# Fitting a minibinder to a Trinickia IraD/Gp25-like protein

The starting design was a 78-residue minibinder with three helices, two of which lay against an IraD/Gp25-like domain-containing protein from Trinickia. Every structure and every shift in binding described here was computed, not measured.

Target sequence, possibly one domain of the protein: MLVDNDFLGRGWSFPIGLSTSGRLRWSTGEEKIRQSILIILRTVPGERVLMPTFGCRLGELVFAPDSNATRALAQAYVNEALRLWEPRIEPPAVTVDVDPKAPNVLQIAIDYVVRTTNRAGNLVYPFYLK

Starting binder: SPESKEERRERAKIQAPFIEKFLDYLEEKEEKGEEIENKDVVEFVIDKLEYVREDLEEYLREQGKEEVLERLEKLLDQ

The predicted pose of the binder on its target:
């Protein structure tokens, strides 16, 4: 039936997922979780007047060198942000690598499990160093 | 799998200061009669609050923050 997401929670949804006949359908709740993760990661704390502490501290690394320390901080900042702002997933497995085609880009791979369904999800978030 | 009680309490402890500032912002906008900026972000946060509501309320009560608790309930109950 179609009572869709009470247990997965109410989240933001972009209307994009309704437009394609192909990939239809993640369940609505799982798609909202993916969109939520992206919103959290792309928001720099202090970027929005209304929510100065919401977001992810990745922006602190924009001038950092690509080093093991930088990658460890990126991993920690992503885990911190998702733990605070996306409780519908278990603590994710976060790995940070460099895209060989773009050495100024940290490729942040996030593998997670949705708590209520126990289904795995993943996404890769590029973070650009200057 | 479900979060443990300890995990939920620890999250609420970290979130509570953010929620107080969020409430301050919304109440200031209402007092001044101003429209809410970035409505999509505000709705995002409110949706998250509904999901974690019981954990936050339990923590706030434990800390004796009854004023914040009443403000949170007012927001979420309309």
């Amino acid at each position: 039936m179609l009572v869709d997401n009470d247990f997965l929670g109410r989240g933001w949804s972009f209307p994009i997922g309704l437009s394609t006949s192909g990939r239809l359908r993640w369940s609505t709740g799982e798609e909202k979780i993916r969109q939520s993760i992206l919103i959290i990661l792309r928001t720099v704390p202090g970027e929005r007047v209304l929510m100065p502490t919401f977001g992810c501290r990745l922006g602190e690394l924009v001038f950092a060198p690509d080093s093991n320390a930088t990658r460890a901080l990126a991993q920690a900042y992503v885990n911190e942000a998702l733990r605070l702002w996306e409780p519908r997933i278990e603590p994710p497995a976060v790995t940070v690598d460099v895209d060989p085609k773009a050495p100024n880009v940290l490729q942040i791979a996030i593998d997670y499990v949705v708590r209520t369904t126990n289904r795995a999800g993943n996404l890769v978030y590029p973070f650009y160093l200057k | 799998s479900p979060e443990s009680k300890e995990e939920r309490r620890e999250r609420a402890k970290i979130q509570a200061p953010f929620i107080e500032k969020f409430l301050d912002y919304l109440e200031e906008k209402e007092e001044k009669g101003e429209e809410i900026e970035n409505k999509d972000v505000v709705e995002f946060v409110i949706d998250k609050l509904e999901y974690v509501r019981e954990d936050l309320e339990e923590y706030l009560r434990e800390q004796g923050k009854e004023e914040v608790l009443e403000r949170l309930e007012k927001l979420l109950d309309q």

On the binder's first helix, Arg11, Ile14, Gln15 and Phe18 met the target's Leu84, Trp85 and Pro87, while Phe22 and Tyr25 covered target Leu50. On the second, Val41, Phe44 and Val45 faced a patch around target Met51 and Phe54. Binder Lys48 paired with target Glu86, and binder Tyr51 rested on target Pro87 and Arg88. Each round altered the working design, meaning the best one found up to then.

## The N-terminus and first helix

Round 1 flagged S1Y, R11F and I14M together as predicted to loosen binding. Ser1 had hydrogen-bonded to target Glu90, while Arg11 and Ile14 had leaned on target Pro87 and Leu84. The variant could not be placed reliably on the target, and no single change could be blamed.

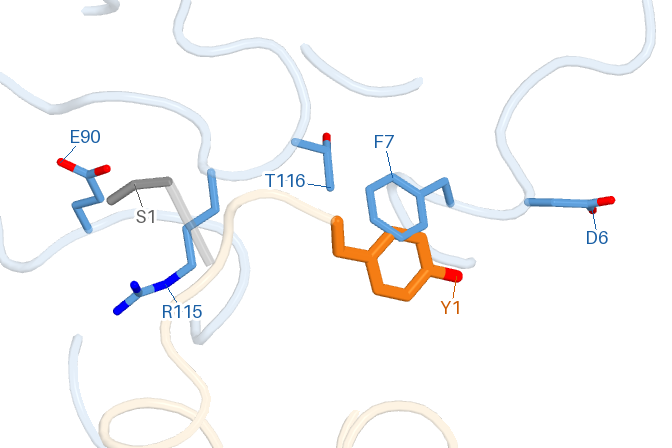
S1Y overlaid on the earlier pose, with the old side chain in gray, the new in orange, and target residues including Glu90 and Arg115 in blue. Dashes in these pictures mark polar contacts in a single prediction; the text follows the consensus of the predictions, so the two can differ.

Round 2 looked at R11L alone, and the prediction was sharply reduced binding. Arginine had reached target Pro87, whereas the leucine variant found no convincing position. Arginine's length or polar tip may have supplied something that a hydrophobic replacement could not.

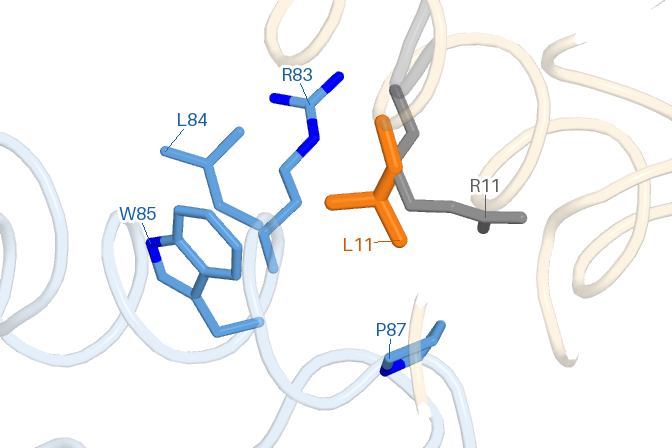
R11L overlaid on the earlier pose, with target Arg83, Leu84, Trp85 and Pro87.

In round 3, F22I was evaluated for its effect on binding, and the computed call was neutral. Phenylalanine had touched target Leu50, and isoleucine met target Met51 instead. The binder moved, bringing its Phe18 against target Pro52 but giving up hydrogen bonds to target Glu90 and Trp85. Gains and losses perhaps cancelled, and Phe22 stayed.

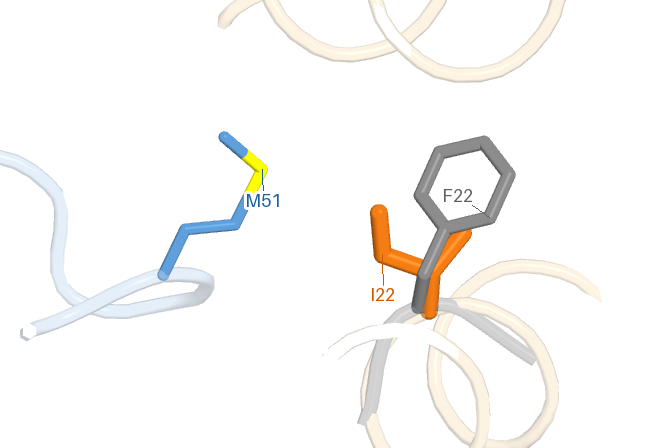
F22I beside target Met51, with the old binder overlaid on the new pose.

## The second helix opposite target Trp85 and Pro87

Round 4's variant, carrying R11N, K48W and D55E, was predicted to engage the target less strongly than the starting design. It removed Arg11 along with Lys48, which had formed hydrogen bonds to target Ser36 and Trp85 and a salt bridge to target Glu86. Asp55 had lacked a regular partner. No dependable model showed what the replacements did.

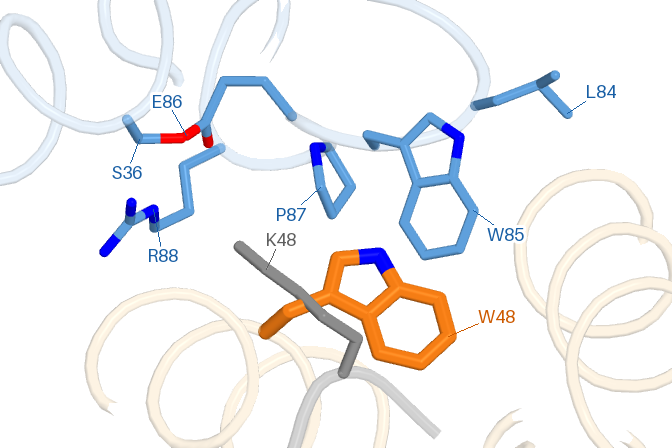
K48W among target Ser36, Trp85, Glu86, Pro87 and Arg88.

With E10R and K48F in round 5, modelled affinity appeared higher. The binder resettled, and Phe48 exchanged lysine's polar bonds for contact with target Trp85 and Pro87, whose rings suit an aromatic neighbor. This also removed a positive charge near target Arg88, although position 10, previously unengaged, now put one near target Arg83. Binder Asp40 gained a salt bridge to target Arg42. Neither change was tested alone, and both entered the working design.

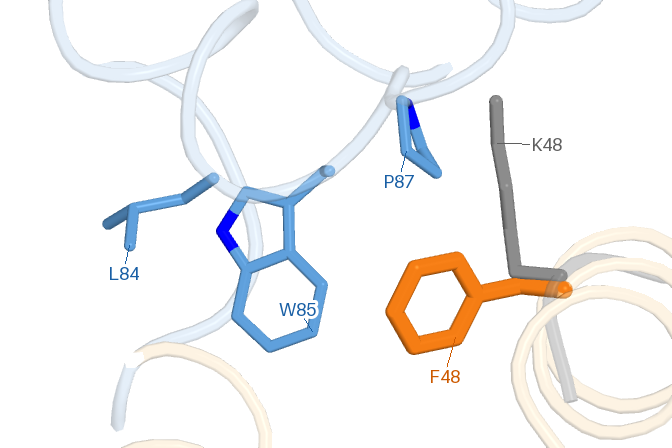
K48F with target Leu84, Trp85 and Pro87, the old binder overlaid on the new pose.

Round 6 flagged Y51S with R71K as much looser in the prediction. Tyr51 had lain across target Pro87 and Arg88, while Arg71, on the third helix, had made no lasting contact. Serine may have been too short to reach those target residues, but the variant's placement was too uncertain to tell.

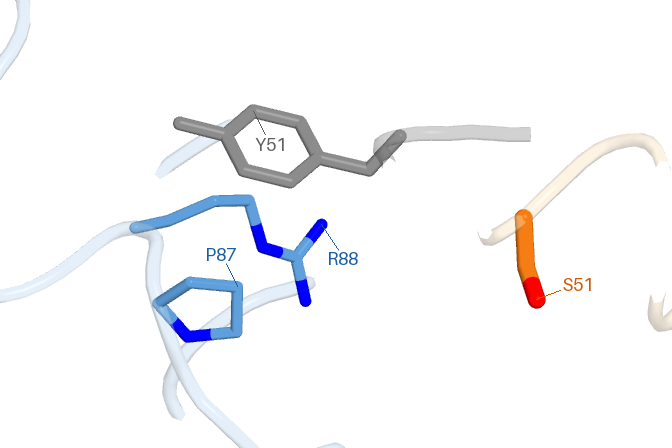
Y51S overlaid on the earlier pose, next to target Pro87 and Arg88.

Round 7 examined L23Y with V52L, and the predicted call was greatly reduced binding. Leu23 had no consistent target partner, and Val52 only grazed target Pro87. The variant gave no trustworthy complex, and those sparse contacts did not explain so large a loss.

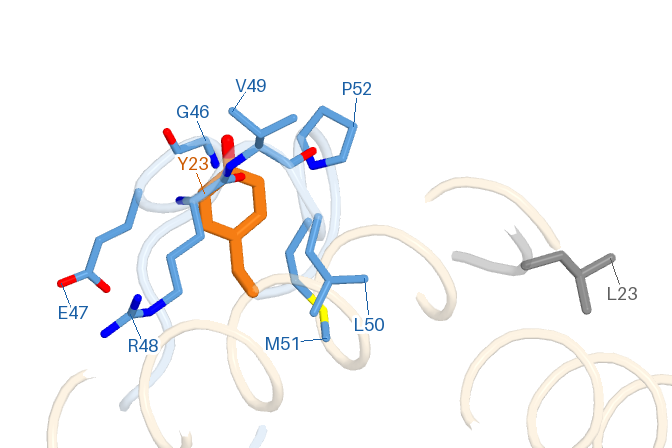
L23Y overlaid on the earlier pose, with the target stretch from Gly46 to Pro52.

Y25W, E30R and F48V were assessed in round 8, and the computed verdict was strongly unfavorable. Tyr25 had touched target Leu50, Glu30 had met target Gly9, and Phe48 had covered target Trp85 and Pro87. Valine offers less surface than phenylalanine, and tryptophan needs more room than tyrosine, but without a reliable structure the cause remained open.

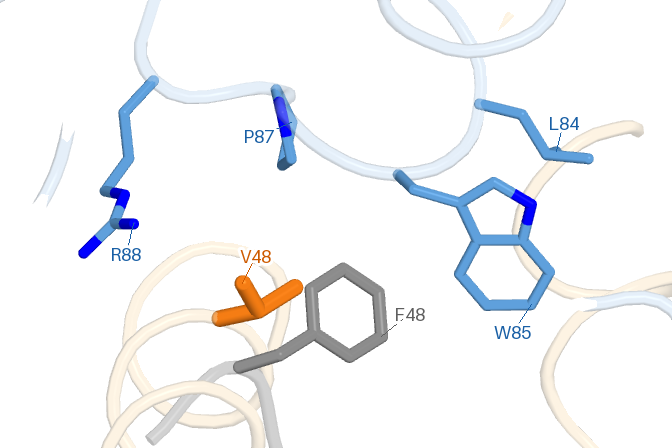
F48V facing target Leu84, Trp85, Pro87 and Arg88.

## Around the target's Arg48 to Phe54 loop and its N-terminal edge

The E30R and D40E variant of round 9 was predicted to engage the target about as strongly as the working design. The binder shifted and position 30 lost its contact with target Gly9, while Glu40 preserved aspartate's salt bridge to target Arg42. Either acid apparently served there. Neither change was kept.

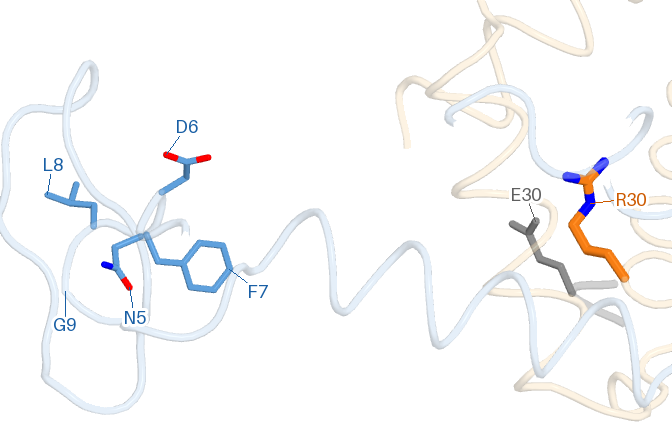
E30R with the target segment from Asn5 to Gly9.

For F22V, E30T and K39V in round 10, computed affinity seemed lower. Phe22 had by now covered target Leu50 and Met51, but valine merely brushed Leu50. Thr30 let go of target Gly9, and position 39 had no stable partner in either form. Thinner hydrophobic coverage was a plausible cause, since the larger isoleucine had been tolerated at position 22, though this round did not isolate it.

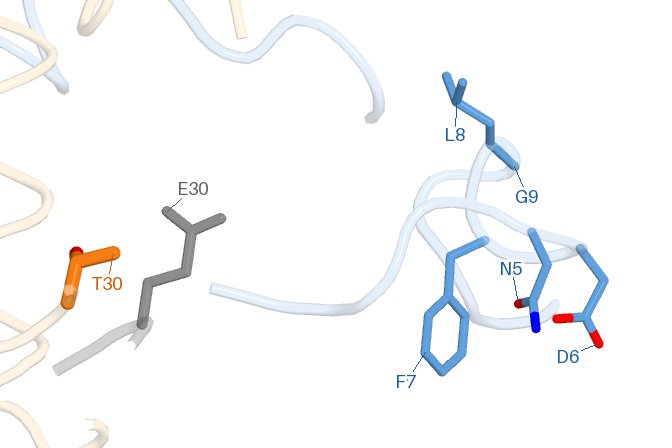
E30T with target Asn5, Asp6, Phe7, Leu8 and Gly9.

Round 11 looked at F18H, E30R and F44A, and the prediction was enhanced binding. Phe18 had sat against target Met51, Phe54 and Trp85, whereas the smaller, more polar histidine met target Pro52 and Thr53. Phe44 had spanned target Ser36, Ile39, Ile40 and Phe54, of which alanine retained only Ile39. Arg30 again left target Gly9. Shedding bulk may have let the helices settle differently, as binder Val45 now reached target Phe54. All three changes were carried forward.

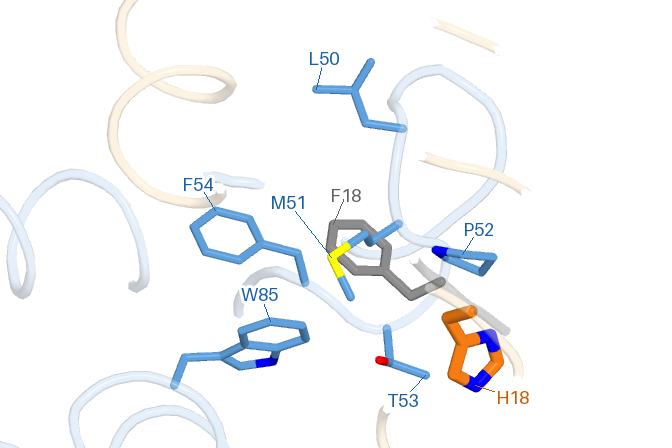
F18H among target Met51, Pro52, Thr53, Phe54 and Trp85.

S1D, A44L and L76V were evaluated in round 12, and the predicted effect was unfavorable. Asp1 kept the backbone hydrogen bonds to target Glu90 and Arg115 but lost serine's side-chain bond to Glu90, putting one acid near another. Leu44 extended beyond target Ile39 to Ser36 and Phe54, and position 76 remained unengaged. The added contact did not add up to a better design, so the set was dropped.

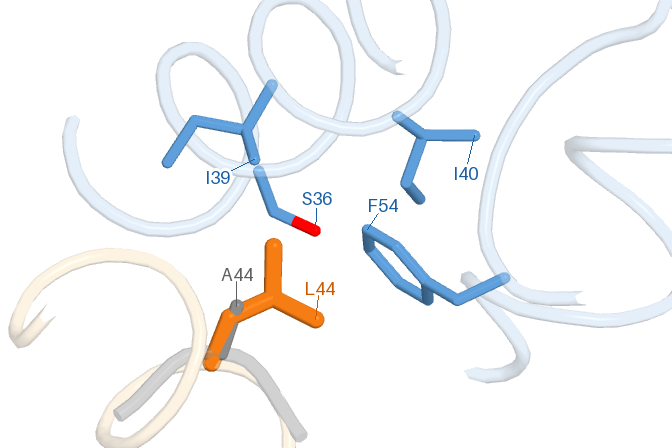
A44L with target Ser36, Ile39, Ile40 and Phe54.

Round 13 flagged N38D with V45I as predicted to bind more tightly. In the binder's loop, Asn38 had only skimmed target Arg48 and Val49, but the similarly sized, negatively charged aspartate formed a salt bridge with that arginine as the binder adjusted its position. Ile45 kept valine's partners, target Met51 and Phe54, offering them a little more hydrophobic surface. Either could have helped, and both joined the working design.

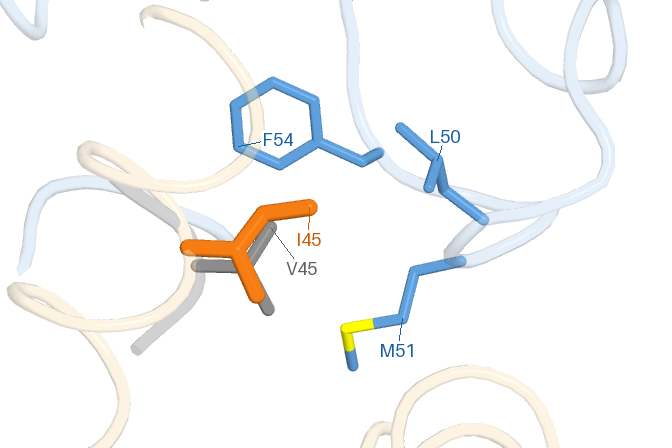
V45I beside target Leu50, Met51 and Phe54.

## Both helices and the target's Arg83 to Arg88 stretch

Round 14 tried H18F, R30Y and F48W, and the predicted call was far weaker binding. Phe18 left target Pro52 and Thr53 for Phe54 and Trp85 while keeping Met51. Tyr30 found target Phe7, where arginine had held nothing, and Trp48 retained target Trp85 and Pro87. The larger rings may have fitted poorly, although the contacts alone did not account for the drop.

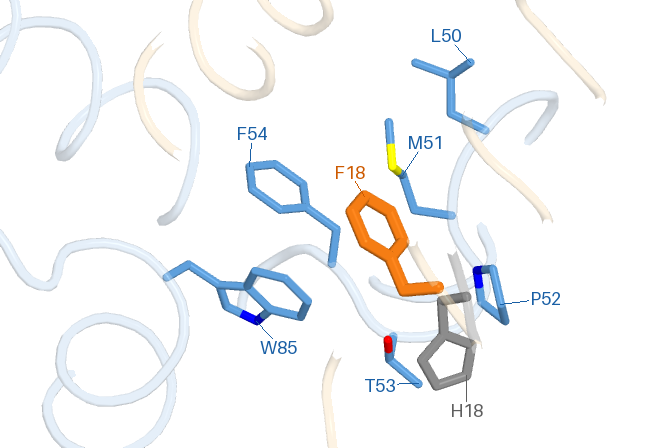
H18F with the target loop from Leu50 to Phe54 and target Trp85.

I36K and F48L were weighed in round 15, and the computed call was unfavorable. Ile36 had made a hydrophobic contact with target Leu8, which lysine abandoned. Leu48 still touched target Trp85 and Pro87 in a shifted complex, but lacked phenylalanine's flat face. Either loss could have mattered.

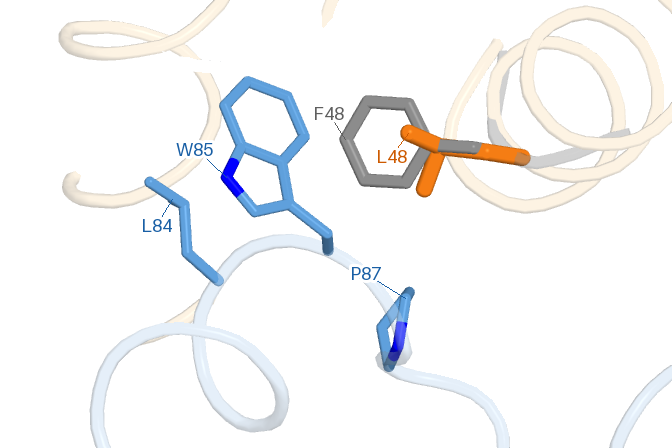
F48L against target Leu84, Trp85 and Pro87.

In round 16, the F48Y and Y51F variant was modelled as engaging the target less strongly than the working design. In effect, a hydroxyl moved from one ring to the other. Both rings kept their partners among target Trp85, Pro87 and Arg88, and Tyr48 added a hydrogen bond to the backbone of target Leu84. That bond may not have repaid the cost of stripping water from the hydroxyl, or position 51 may have missed its polar group.

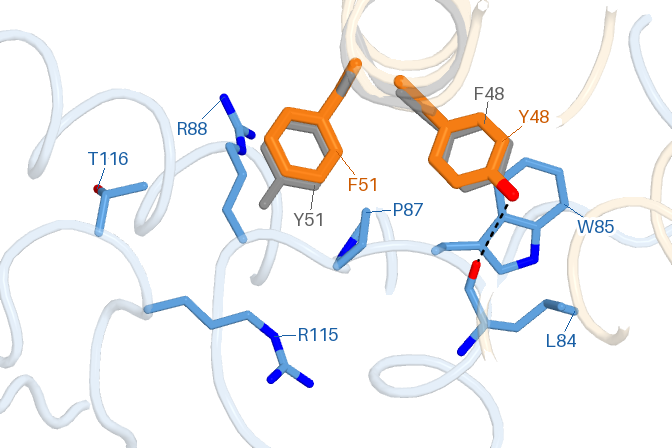
F48Y and Y51F with target Leu84, Trp85, Pro87 and Arg88.

With I19W and E43A in round 17, predicted affinity looked much lower. Trp19 met target Met51, as isoleucine had. Glu43 had scarcely reached target Ser13, whereas alanine lay against target Trp12 and Phe14. The binder moved, however, and its Ile14 came away from target Leu84, suggesting that the new contacts came at the expense of the overall fit.

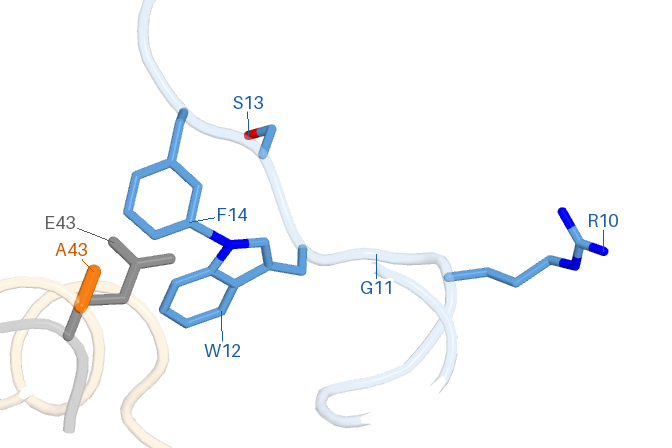
E43A with target Trp12, Ser13 and Phe14.

Round 18 flagged E35N with Y51Q as probably indistinguishable from the working design in predicted binding. Position 35 had no firm target contact before or after. Gln51 gave up tyrosine's contact with target Pro87 but kept Arg88, which also gained a salt bridge from binder Asp47. That may have compensated for the missing ring. The working design stayed as it was.

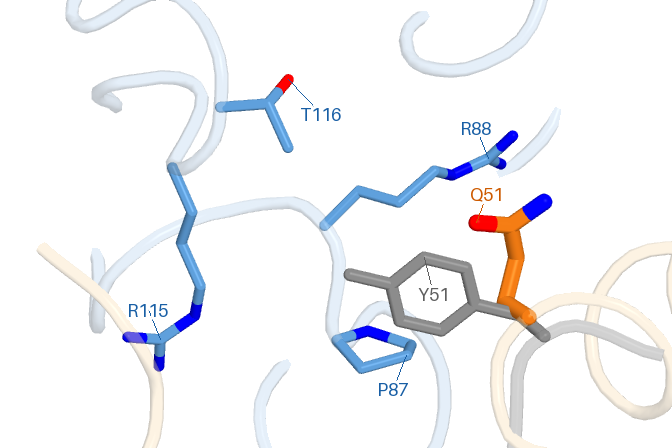
Y51Q with target Pro87, Arg88, Arg115 and Thr116.

Q15I was evaluated alone in round 19, and the predicted effect on binding was favorable. Glutamine had by this stage rested on target Trp85, and isoleucine covered both Trp85 and Leu84, plausibly a better match for two hydrophobic side chains. Nearby, binder Glu7 gained a salt bridge to target Arg83, and binder Arg11 formed hydrogen bonds to the backbone of target Arg83 and Leu84. The change was kept.

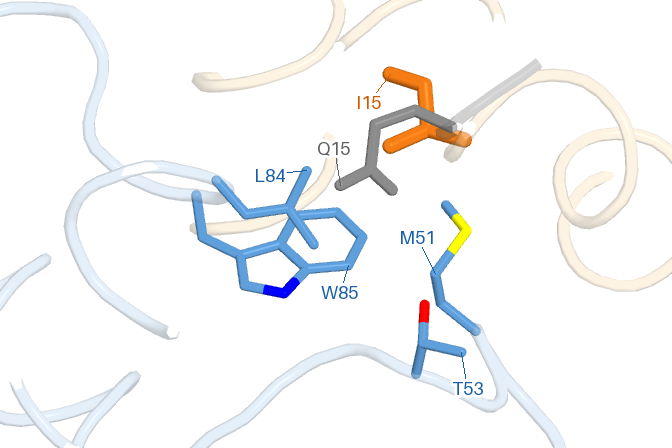
Q15I among target Met51, Thr53, Leu84 and Trp85.

## The interface as a whole

The round 19 design was the best overall, and in the predictions it ranked far above the start. It carried E10R, Q15I, F18H, E30R, N38D, F44A, V45I and K48F.

Final binder: SPESKEERRRRAKIIAPHIEKFLDYLEEKREKGEEIEDKDVVEAIIDFLEYVREDLEEYLREQGKEEVLERLEKLLDQ

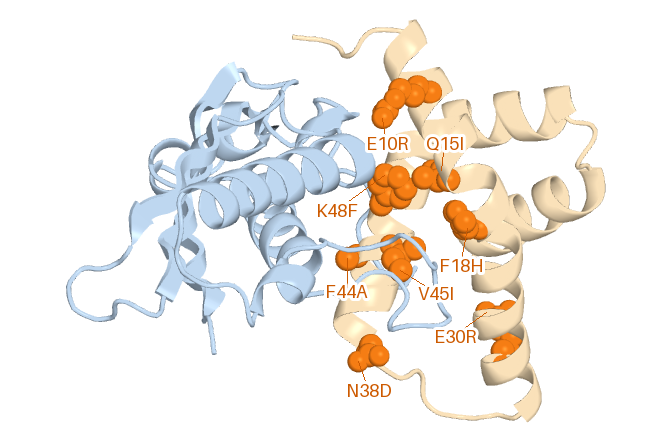
The final complex, with the target in pale blue, the binder in pale orange, and side chains that differ from the start as orange spheres.

The predictions favored a binder that covered two hydrophobic patches. At target Leu84, Trp85 and Pro87, that meant binder Ile14, Ile15 and Phe48, with Ile15 the only gain traced to a single change. Around target Leu50, Met51 and Phe54, it meant binder Tyr25, Val41, Ile45 and a sizeable hydrophobic residue at position 22. Histidine at binder position 18 and alanine at 44 were favored in combination.

At the edges, the predictions favored polar partners: binder Ser1 for target Glu90, binder Glu7 for target Arg83, binder Asp38 for target Arg48, and binder Arg11 for the target's backbone. Binder position 51 appeared to need enough reach to meet target Arg88, which either tyrosine or glutamine supplied.

The clearest thing to avoid was replacing binder Arg11, since every variant that did so was predicted to bind more weakly. Designs with tryptophan, tyrosine, leucine or valine at position 48, or with bulk restored at 18 or 44, also fell behind, though always alongside other changes. Overall, the predictions favored hydrophobic side chains sized to their patch and bordered by matching charges, rather than simply more bulk against the target.